The target is a putative acetyltransferase from Acidilobales.

Target sequence: MSIENIVIRNMTEADIDQVAELVVRLKGLNEELDPHFKVVPNIYDVVKEYLARSLKDENTVVLVAEDTSNKVIAGIIRFVIEDRLFYEPRLKAQITDFYIRPQYRRKSLGKMLIDKTFEEARKRGAGIVTAIYPAGNSIADSFYTRLGFTELNKELYKPCSI

Starting binder, a minibinder of 78 residues: GEAVFERNSLVADRYVLRIAKYWKKAGDAEYKAKAQEAVDGFKALFASMSPEDQKELIENLQEDLHPEFFEALIKALQ

Computed backbone of the complex, before any changes:
């Protein structure tokens, strides 16, 4: 696999089937971390609709890394521009989904997608880029930490009363 | 082939996350046993892979994981 054939671009409707496979893999992997990440039975249809709606939302950006030699979508990053309302900087770009096919991981593709995300976030007026991922995801933790991300929020859960 | 490697890598990722989770809690005997079960599953998967795919998987893990965790995982393959 050669990085000369990789193009970072916006997702299109034609990409949805390949990208949905990647997002389903990502969401399914989270099941290893906690029972509250058990995916819904129709996860593939839910993800396809999620991606289709992402294309229509002016505050959502979905970038793909395409291997042009074979038309494979090697990776995806999705982020949402959000207003922090109470805090400076007001706007953030929150990464919601980030996944790279295993055969492309050693190609610096992850950094390429992150760098493009920072570029697009800056153009849209975001002052920070944030990433949200499940507690205990040591792969995501290593990746973002090595790129200089620092902890911003904690989210905890407790089951509702029976 | 490439499809086989991709499928095995997906399974490997699940073991890696499970091992990392259980090793953090391995002061408790229950979690120590679960960690060993996950390590055994990872070893069996790894042994089933071709030498070329084993090498590629190790290189991916070395890039993806915290160095201390990677070294512990590789030692456990012994």
């Amino acid at each position: 696999m050669s990085i000369e054939n990789i193009v970072i671009r916006n997702m299109t409707e034609a990409d949805i089937d390949q990208v949905a496979e990647l997002v389903v893999r990502l969401k399914g992997l989270n099941e290893e971390l906690d029972p509250h990440f058990k995916v819904v039975p129709n996860i593939y249809d839910v993800v396809k609709e999620y991606l289709a709606r992402s294309l229509k939302d002016e505050n959502t950006v979905v970038l793909v890394a395409e291997d042009t030699s074979n038309k494979v979508i090697a990776g995806i990053i999705r982020f949402v521009i959000e207003d922090r309302l109470f805090y400076e900087p007001r706007l953030k770009a929150q990464i919601t989904d980030f996944y790279i096919r295993p055969q492309y991981r050693r190609k610096s593709l992850g950094k390429m997608l992150i760098d493009k995300t920072f570029e697009e976030a800056r153009k849209r007026g975001a002052g920070i880029v944030t990433a949200i991922y499940p507690a205990g995801n040591s792969i995501a933790d290593s990746f973002y930490t090595r790129l200089g991300f620092t902890e911003l929020n904690k989210e905890l859960y407790k089951p509702c009363s029976i | 082939g490439e499809a086989v490697f991709e499928r095995n890598s997906l399974v490997a990722d699940r073991y890696v996350l499970r091992i990392a989770k259980y090793w953090k809690k391995a002061g408790d005997a229950e979690y120590k046993a679960k960690a060993q079960e996950a390590v055994d599953g990872f070893k069996a998967l790894f042994a089933s892979m071709s030498p070329e795919d084993q090498k590629e998987l190790i290189e991916n893990l070395q890039e993806d994981l915290h160095p201390e965790f990677f070294e512990a995982l590789i030692k456990a393959l012994q």

Every structure and outcome here is computed, with binding judged from modelled interfaces and never measured.

We begin with F5Y/E59K in the binder. F5, in the first helix, rests on the target's P102, and E59, in the third, forms a salt bridge with the target's R106. The pair ranks worse than the starting design. Y5 still meets P102 and adds Q103, but K59 puts a positive charge beside R106. Repulsion is a plausible cause, though the two substitutions are not tested separately.

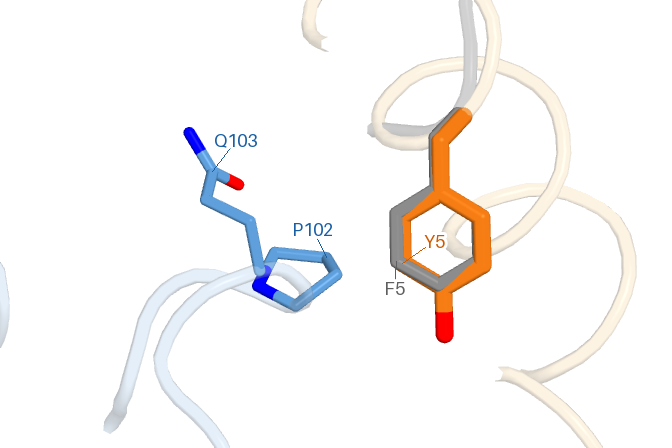
F5Y beside the target's P102 and Q103, with the old side chain in gray, the new one in orange and target residues in blue. Throughout, dashed lines are the polar contacts of just the one model drawn; a bond that most other predictions lack is treated as absent in the text.

Round two is E6Q/R18Y/H66D. E6 pairs with the target's R25 and R101, R18 pairs with its E32, and H66, in a loop, hydrogen-bonds to its D141 and S142. The result is a large predicted loss. The model cannot place this binder reliably, so we have no new contacts to read. Removing the salt bridges while bringing an acid toward D141 may be too much at once.

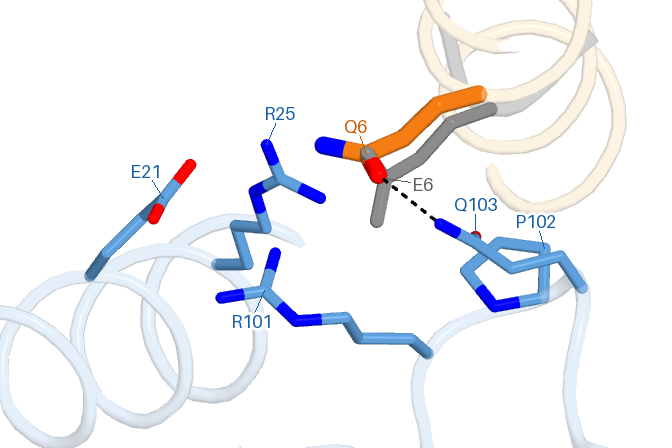
E6Q, with the target's E21, R25, R101, P102 and Q103.

Next comes D13I/N60Y/D64E. On the target, D13 touches L29 and pairs with R105, N60 hydrogen-bonds to R106 and the backbone of P102, and D64 bonds through its own backbone to S142. This design is inferior by the score. E64 keeps the backbone bond, I13 shifts to I139, and Y60 lies against R105 with neither of the asparagine's hydrogen bonds. Those missing polar contacts may explain the decline.

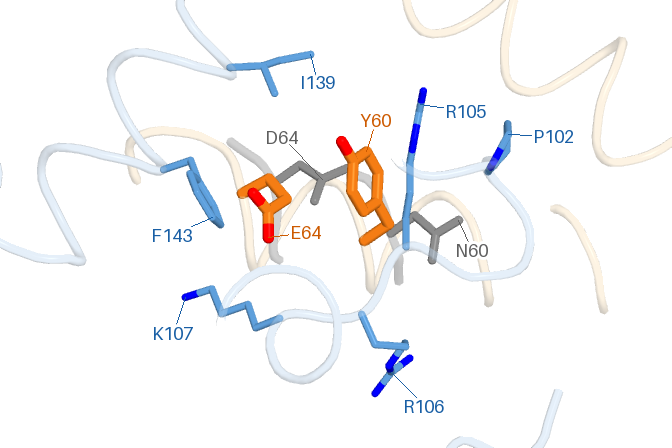
D64E and N60Y, with target residues including P102, R105, R106 and I139.

In round four we have L10K/N60Q/H66T. L10 leans on the target's R25, while N60 and H66 make the hydrogen bonds we have just seen. By the model, the variant is far less likely to bind, and its position on the target is uncertain. A lysine next to R25 could be repelled, but we cannot single it out.

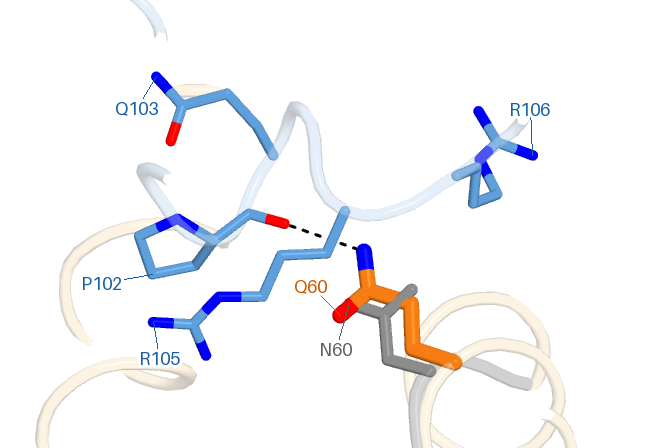
N60Q, with the target's P102, Q103, R105 and R106.

Now take L17F/A20G/D64S. L17 sits among the target's L29, L33, N137 and I139, A20 only grazes its S138, and D64 has the backbone bond to its S142. The ranking is essentially unchanged, so we keep the starting design. F17 retains the leucine's partners and adds E32, G20 stays at the margin, and S64 loses the bond. This largely hydrophobic patch seems to have room for a ring.

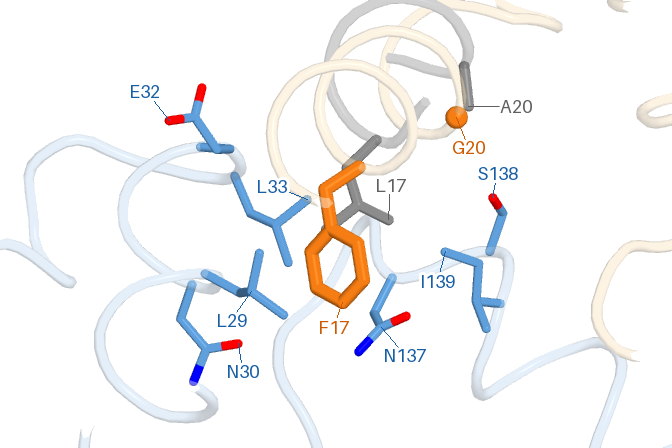
L17F and A20G, with target residues including L29, L33, S138 and I139.

Round six combines E6G/L17F/N60A, changing the leucine on that patch, the glutamate between the target's R25 and R101, and the asparagine at its P102 and R106. It ranks far worse, and no dependable complex emerges. Since F17 was tolerated a round ago, suspicion falls on stripping the polar side chains from positions 6 and 60. Glycine may also loosen the first helix.

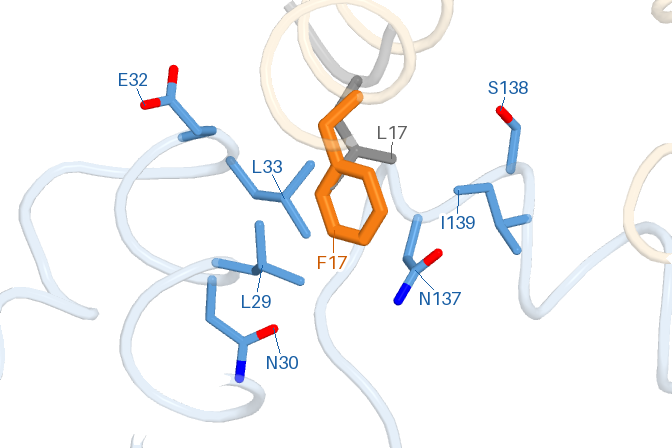
L17F, with target residues including L29, L33, N137 and I139.

With E2K/N60Q/E63K we alter N60 along with E2, which touches the target's M1, and E63, whose backbone bonds to its R146. We get a predicted loss. Both lysines preserve the old contacts, and Q60 still bonds to the P102 backbone but no longer to R106. That missing bond may matter, as may the added positive charge facing an arginine-rich surface.

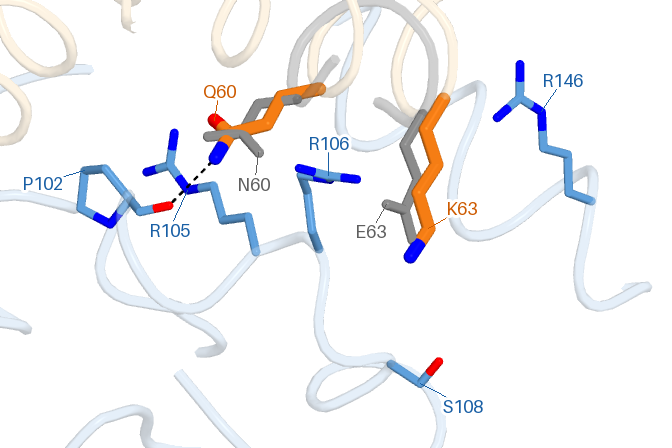
N60Q and E63K, with target residues including P102, R105, R106 and R146.

Round eight is E6M/L10N/L65N. E6 and L10 both lie against the target's R25, and L65, in the loop after the third helix, bonds through its backbone to the target's R146. The variant is far inferior by the score. N65 keeps that bond and adds F143, but M6 and N10 hardly reach the target, and the binder's E2 and F5 lose their contacts too. The front of the first helix appears to have lost its hold.

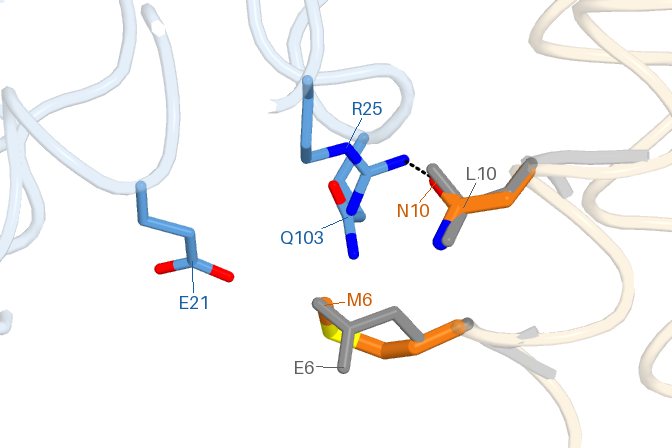
E6M and L10N near the target's E21, R25 and Q103, with the old binder superimposed on the new pose.

Then we try R18T/H66T, replacing the partner of the target's E32 and the histidine at its D141 and S142. The model rates this design less likely to bind. T18 scarcely reaches E32, and T66 keeps only the backbone bond to S142. The lost salt bridge is a reasonable suspect, although the loop change could contribute.

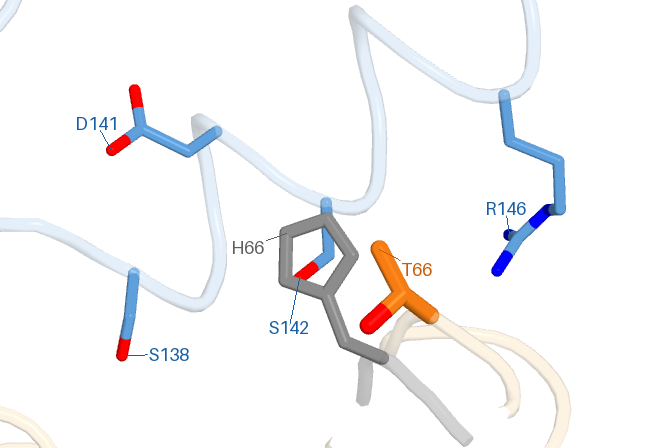
H66T, with the target's S138, D141, S142 and R146.

Round ten brings E6M/S9G/R14E. E6 and S9 both touch the target's P102, and E6 also has its salt bridges. R14 hydrogen-bonds to the backbone of the target's G28 and pairs with its E32. The predicted loss is large, with no trustworthy placement of the binder. Presumably an acid facing E32 compounds the removal of the charge at position 6.

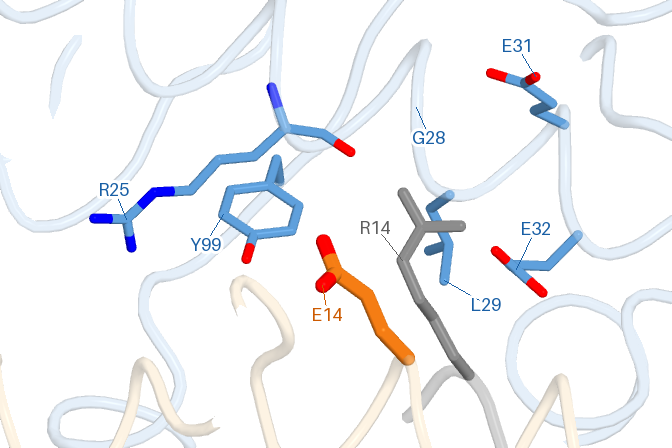
R14E, with target residues including G28, L29, E31 and E32.

Consider A3E/D13T/H66R. A3 has no consistent partner, D13 meets the target's L29 and R105, and H66 bonds to its D141 and S142. This one ranks better and becomes the best design so far, with all three substitutions carried forward. E3 makes no lasting contact, T13 keeps L29 but gives up the salt bridge, and R66 only brushes the target. The binder's L10 gains a contact with L29 as its L17 loses one. These contacts don't explain the gain, but they suggest that the old side chains at 13 and 66 are dispensable.

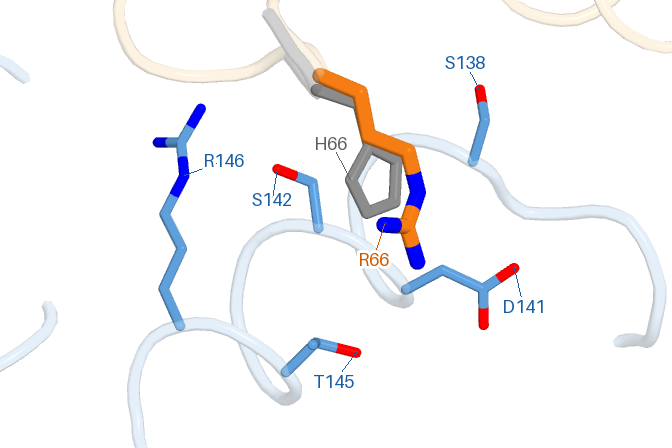
H66R, with the target's S138, D141, S142, T145 and R146.

On that new background, round twelve makes G1S/L10Y. G1 has no regular contact with the target, and L10 lies on the target's R25 and L29. The design is superior by the score, so both substitutions stay. Y10 keeps both partners and adds a hydrogen bond to the R25 backbone, while the binder's R14 gains a salt bridge to the target's E31. With S1 making no lasting contact, the likelier contributor is the tyrosine, which offers a broad ring and a hydroxyl together.

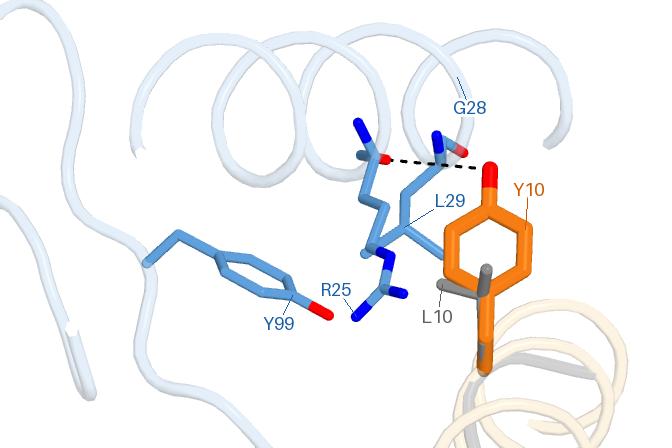
L10Y, with the target's R25, G28, L29 and Y99.

We move to L17H/E59H/L65P. In the best design so far, L17 touches the target's N137 and I139, L65 also touches I139, and E59 pairs with the target's R106. The variant ranks far worse. H17 meets L29, L33 and I139, H59 stays by R106 without a salt bridge, and P65 moves to S142, F143 and R146. A polar ring may suit the hydrophobic patch less than leucine or phenylalanine does, and proline may distort the loop.

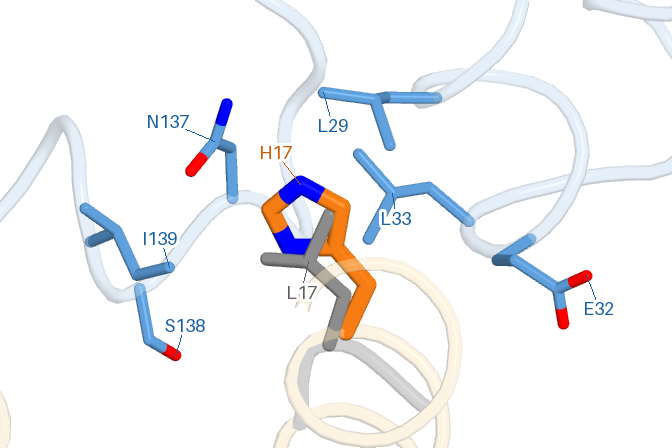
L17H, with target residues including L29, L33, N137 and I139.

Round fourteen is Y10L/N60D/D64A. Y10 bonds to the target's R25 backbone, N60 bonds to its P102 and R106, and D64 by now forms a salt bridge with its R105. By the model, binding becomes far less likely. L10 touches only L29, D60 nearly leaves the surface, and A64 has just a backbone bond to S142. All three side chains give up their polar links, so the damage is probably shared.

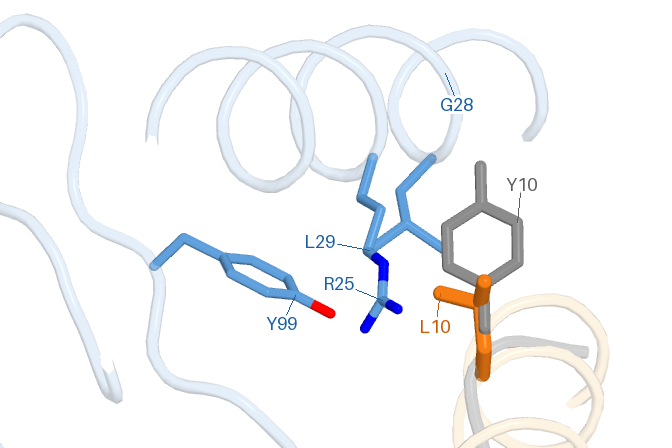
Y10L, with the target's R25, G28, L29 and Y99.

Next is R7E/A20G/Y31K. Neither R7 nor Y31, in the second helix, has a steady partner, and A20 just skims the target's S138. The outcome is a predicted gain, and we carry all three forward. E7 forms a salt bridge with the target's R25 as E6 releases it, while G20 stays marginal and K31 has no lasting contact. The binder's K21 also trades a bond to the target's E32 backbone for one to A135. Swapping a positive charge for a negative one near R25 is the most natural explanation, though it is not isolated.

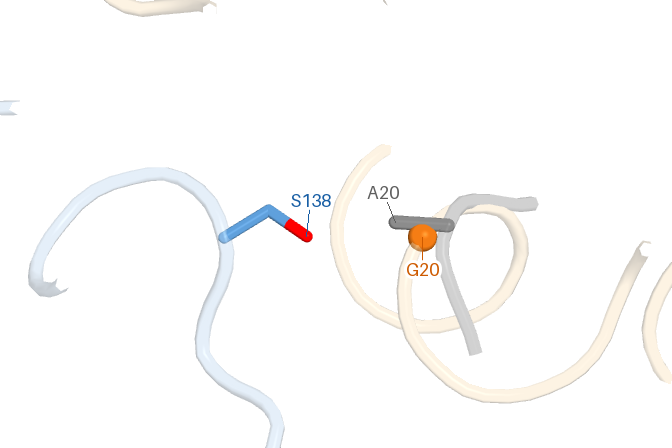
A20G beside the target's S138.

Round sixteen tests S9Y/R14V/N60L. S9 rests on the target's P102, R14 ties together its G28 backbone, E31 and E32, and N60 has its usual hydrogen bonds. This ranks far below the best design so far. Y9 adds a hydrogen bond to R105, but V14 merely touches E32, L60 merely touches R106, and the binder's Y10 loses its bond to R25. Nonpolar side chains seem to be poor replacements at these polar sites.

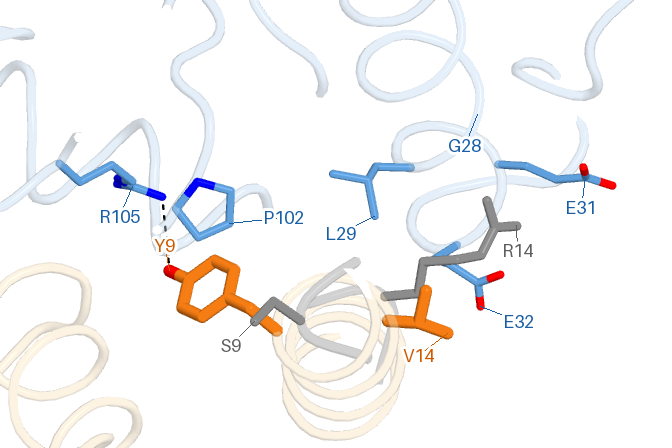
R14V and S9Y, with target residues including G28, E31, E32, P102 and R105.

Now E56M/D64N/F69H. E56 is only just within reach of the target's Q103, D64 pairs with its R105 and touches I139, and F69, in the fourth helix, rests on its S138. We see a large predicted loss. M56 and H69 make only glancing contact, and N64 has a backbone bond to S142 in place of the salt bridge. Serine at 64 was tolerated before that bridge appeared, so the charge may matter only in the later designs.

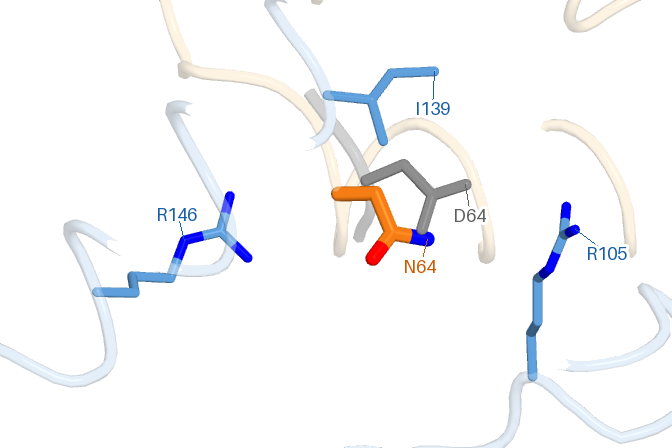
D64N, with the target's R105, I139 and R146.

Round eighteen is L17I/R18E/E56D. L17 contacts the target's L29, N137 and I139, R18 pairs with its E32, and E56 sits at the edge of the interface. By the score, the result is far inferior. D56 gains a salt bridge to R106, but N60 loses its bond there, I17 slips away from N137 and I139, and E18 faces the like charge of E32. That repulsion and the poorer fit at 17 probably outweigh the new bridge.

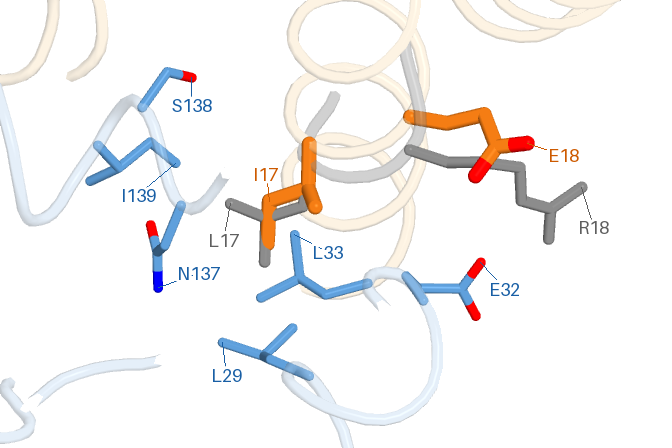
L17I and R18E, with target residues including L29, E32, L33 and I139.

Round nineteen makes R14L/R18Y/K21E. Both arginines pair with the target's E32, and K21 hydrogen-bonds to the backbones of its L33 and A135. The model finds this variant far less likely to bind. L14 and Y18 still touch E32 but cannot form salt bridges, and E21 loses the lysine's bonds. It seems this stretch needs positive charges and hydrogen-bond donors as well as close packing.

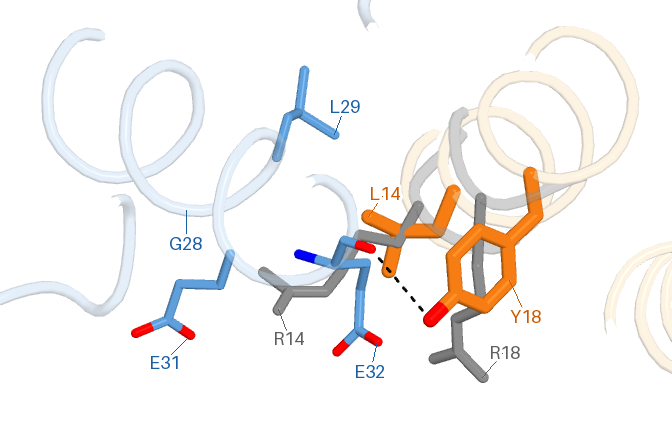
R14L and R18Y, with the target's G28, L29, E31 and E32.

The best design overall is therefore the one from round fifteen, carrying G1S/A3E/R7E/L10Y/D13T/A20G/Y31K/H66R. It ranks far better than the start, and the model is confident of its interface.

Final binder: SEEVFEENSYVATRYVLRIGKYWKKAGDAEKKAKAQEAVDGFKALFASMSPEDQKELIENLQEDLRPEFFEALIKALQ

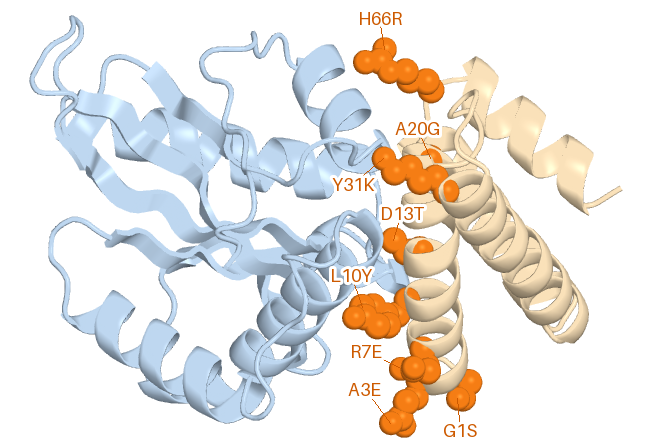
The final complex, with the target in pale blue, the binder in pale orange and the side chains that differ from the start as orange spheres.

So what does this target want? Substitutions came in groups, so each position's role is an inference, but the predictions favor a first helix whose charges complement the surface. At the front, that means glutamates at 6 and 7, facing the target's R101 and R25. Further along, it means arginines at 14 and 18 for the target's E31 and E32, and lysine at 21 for the backbones of its L33 and A135. In between, the model prefers tyrosine at 10, against the target's R25 and L29, and a hydrophobic side chain at 17, against its L29 and I139: leucine, or possibly phenylalanine.

In the third helix, the predictions favor asparagine at 60 for the target's P102 and R106, with acids at 59 and 64 near its R106 and R105. Positions 13, 20 and 66 look more forgiving. They argue against acids facing the target's E32, lysines facing its arginines, and trading polar anchors for nonpolar side chains. Above all, every design that replaces the binder's E6, R14, R18 or N60 ranks worse.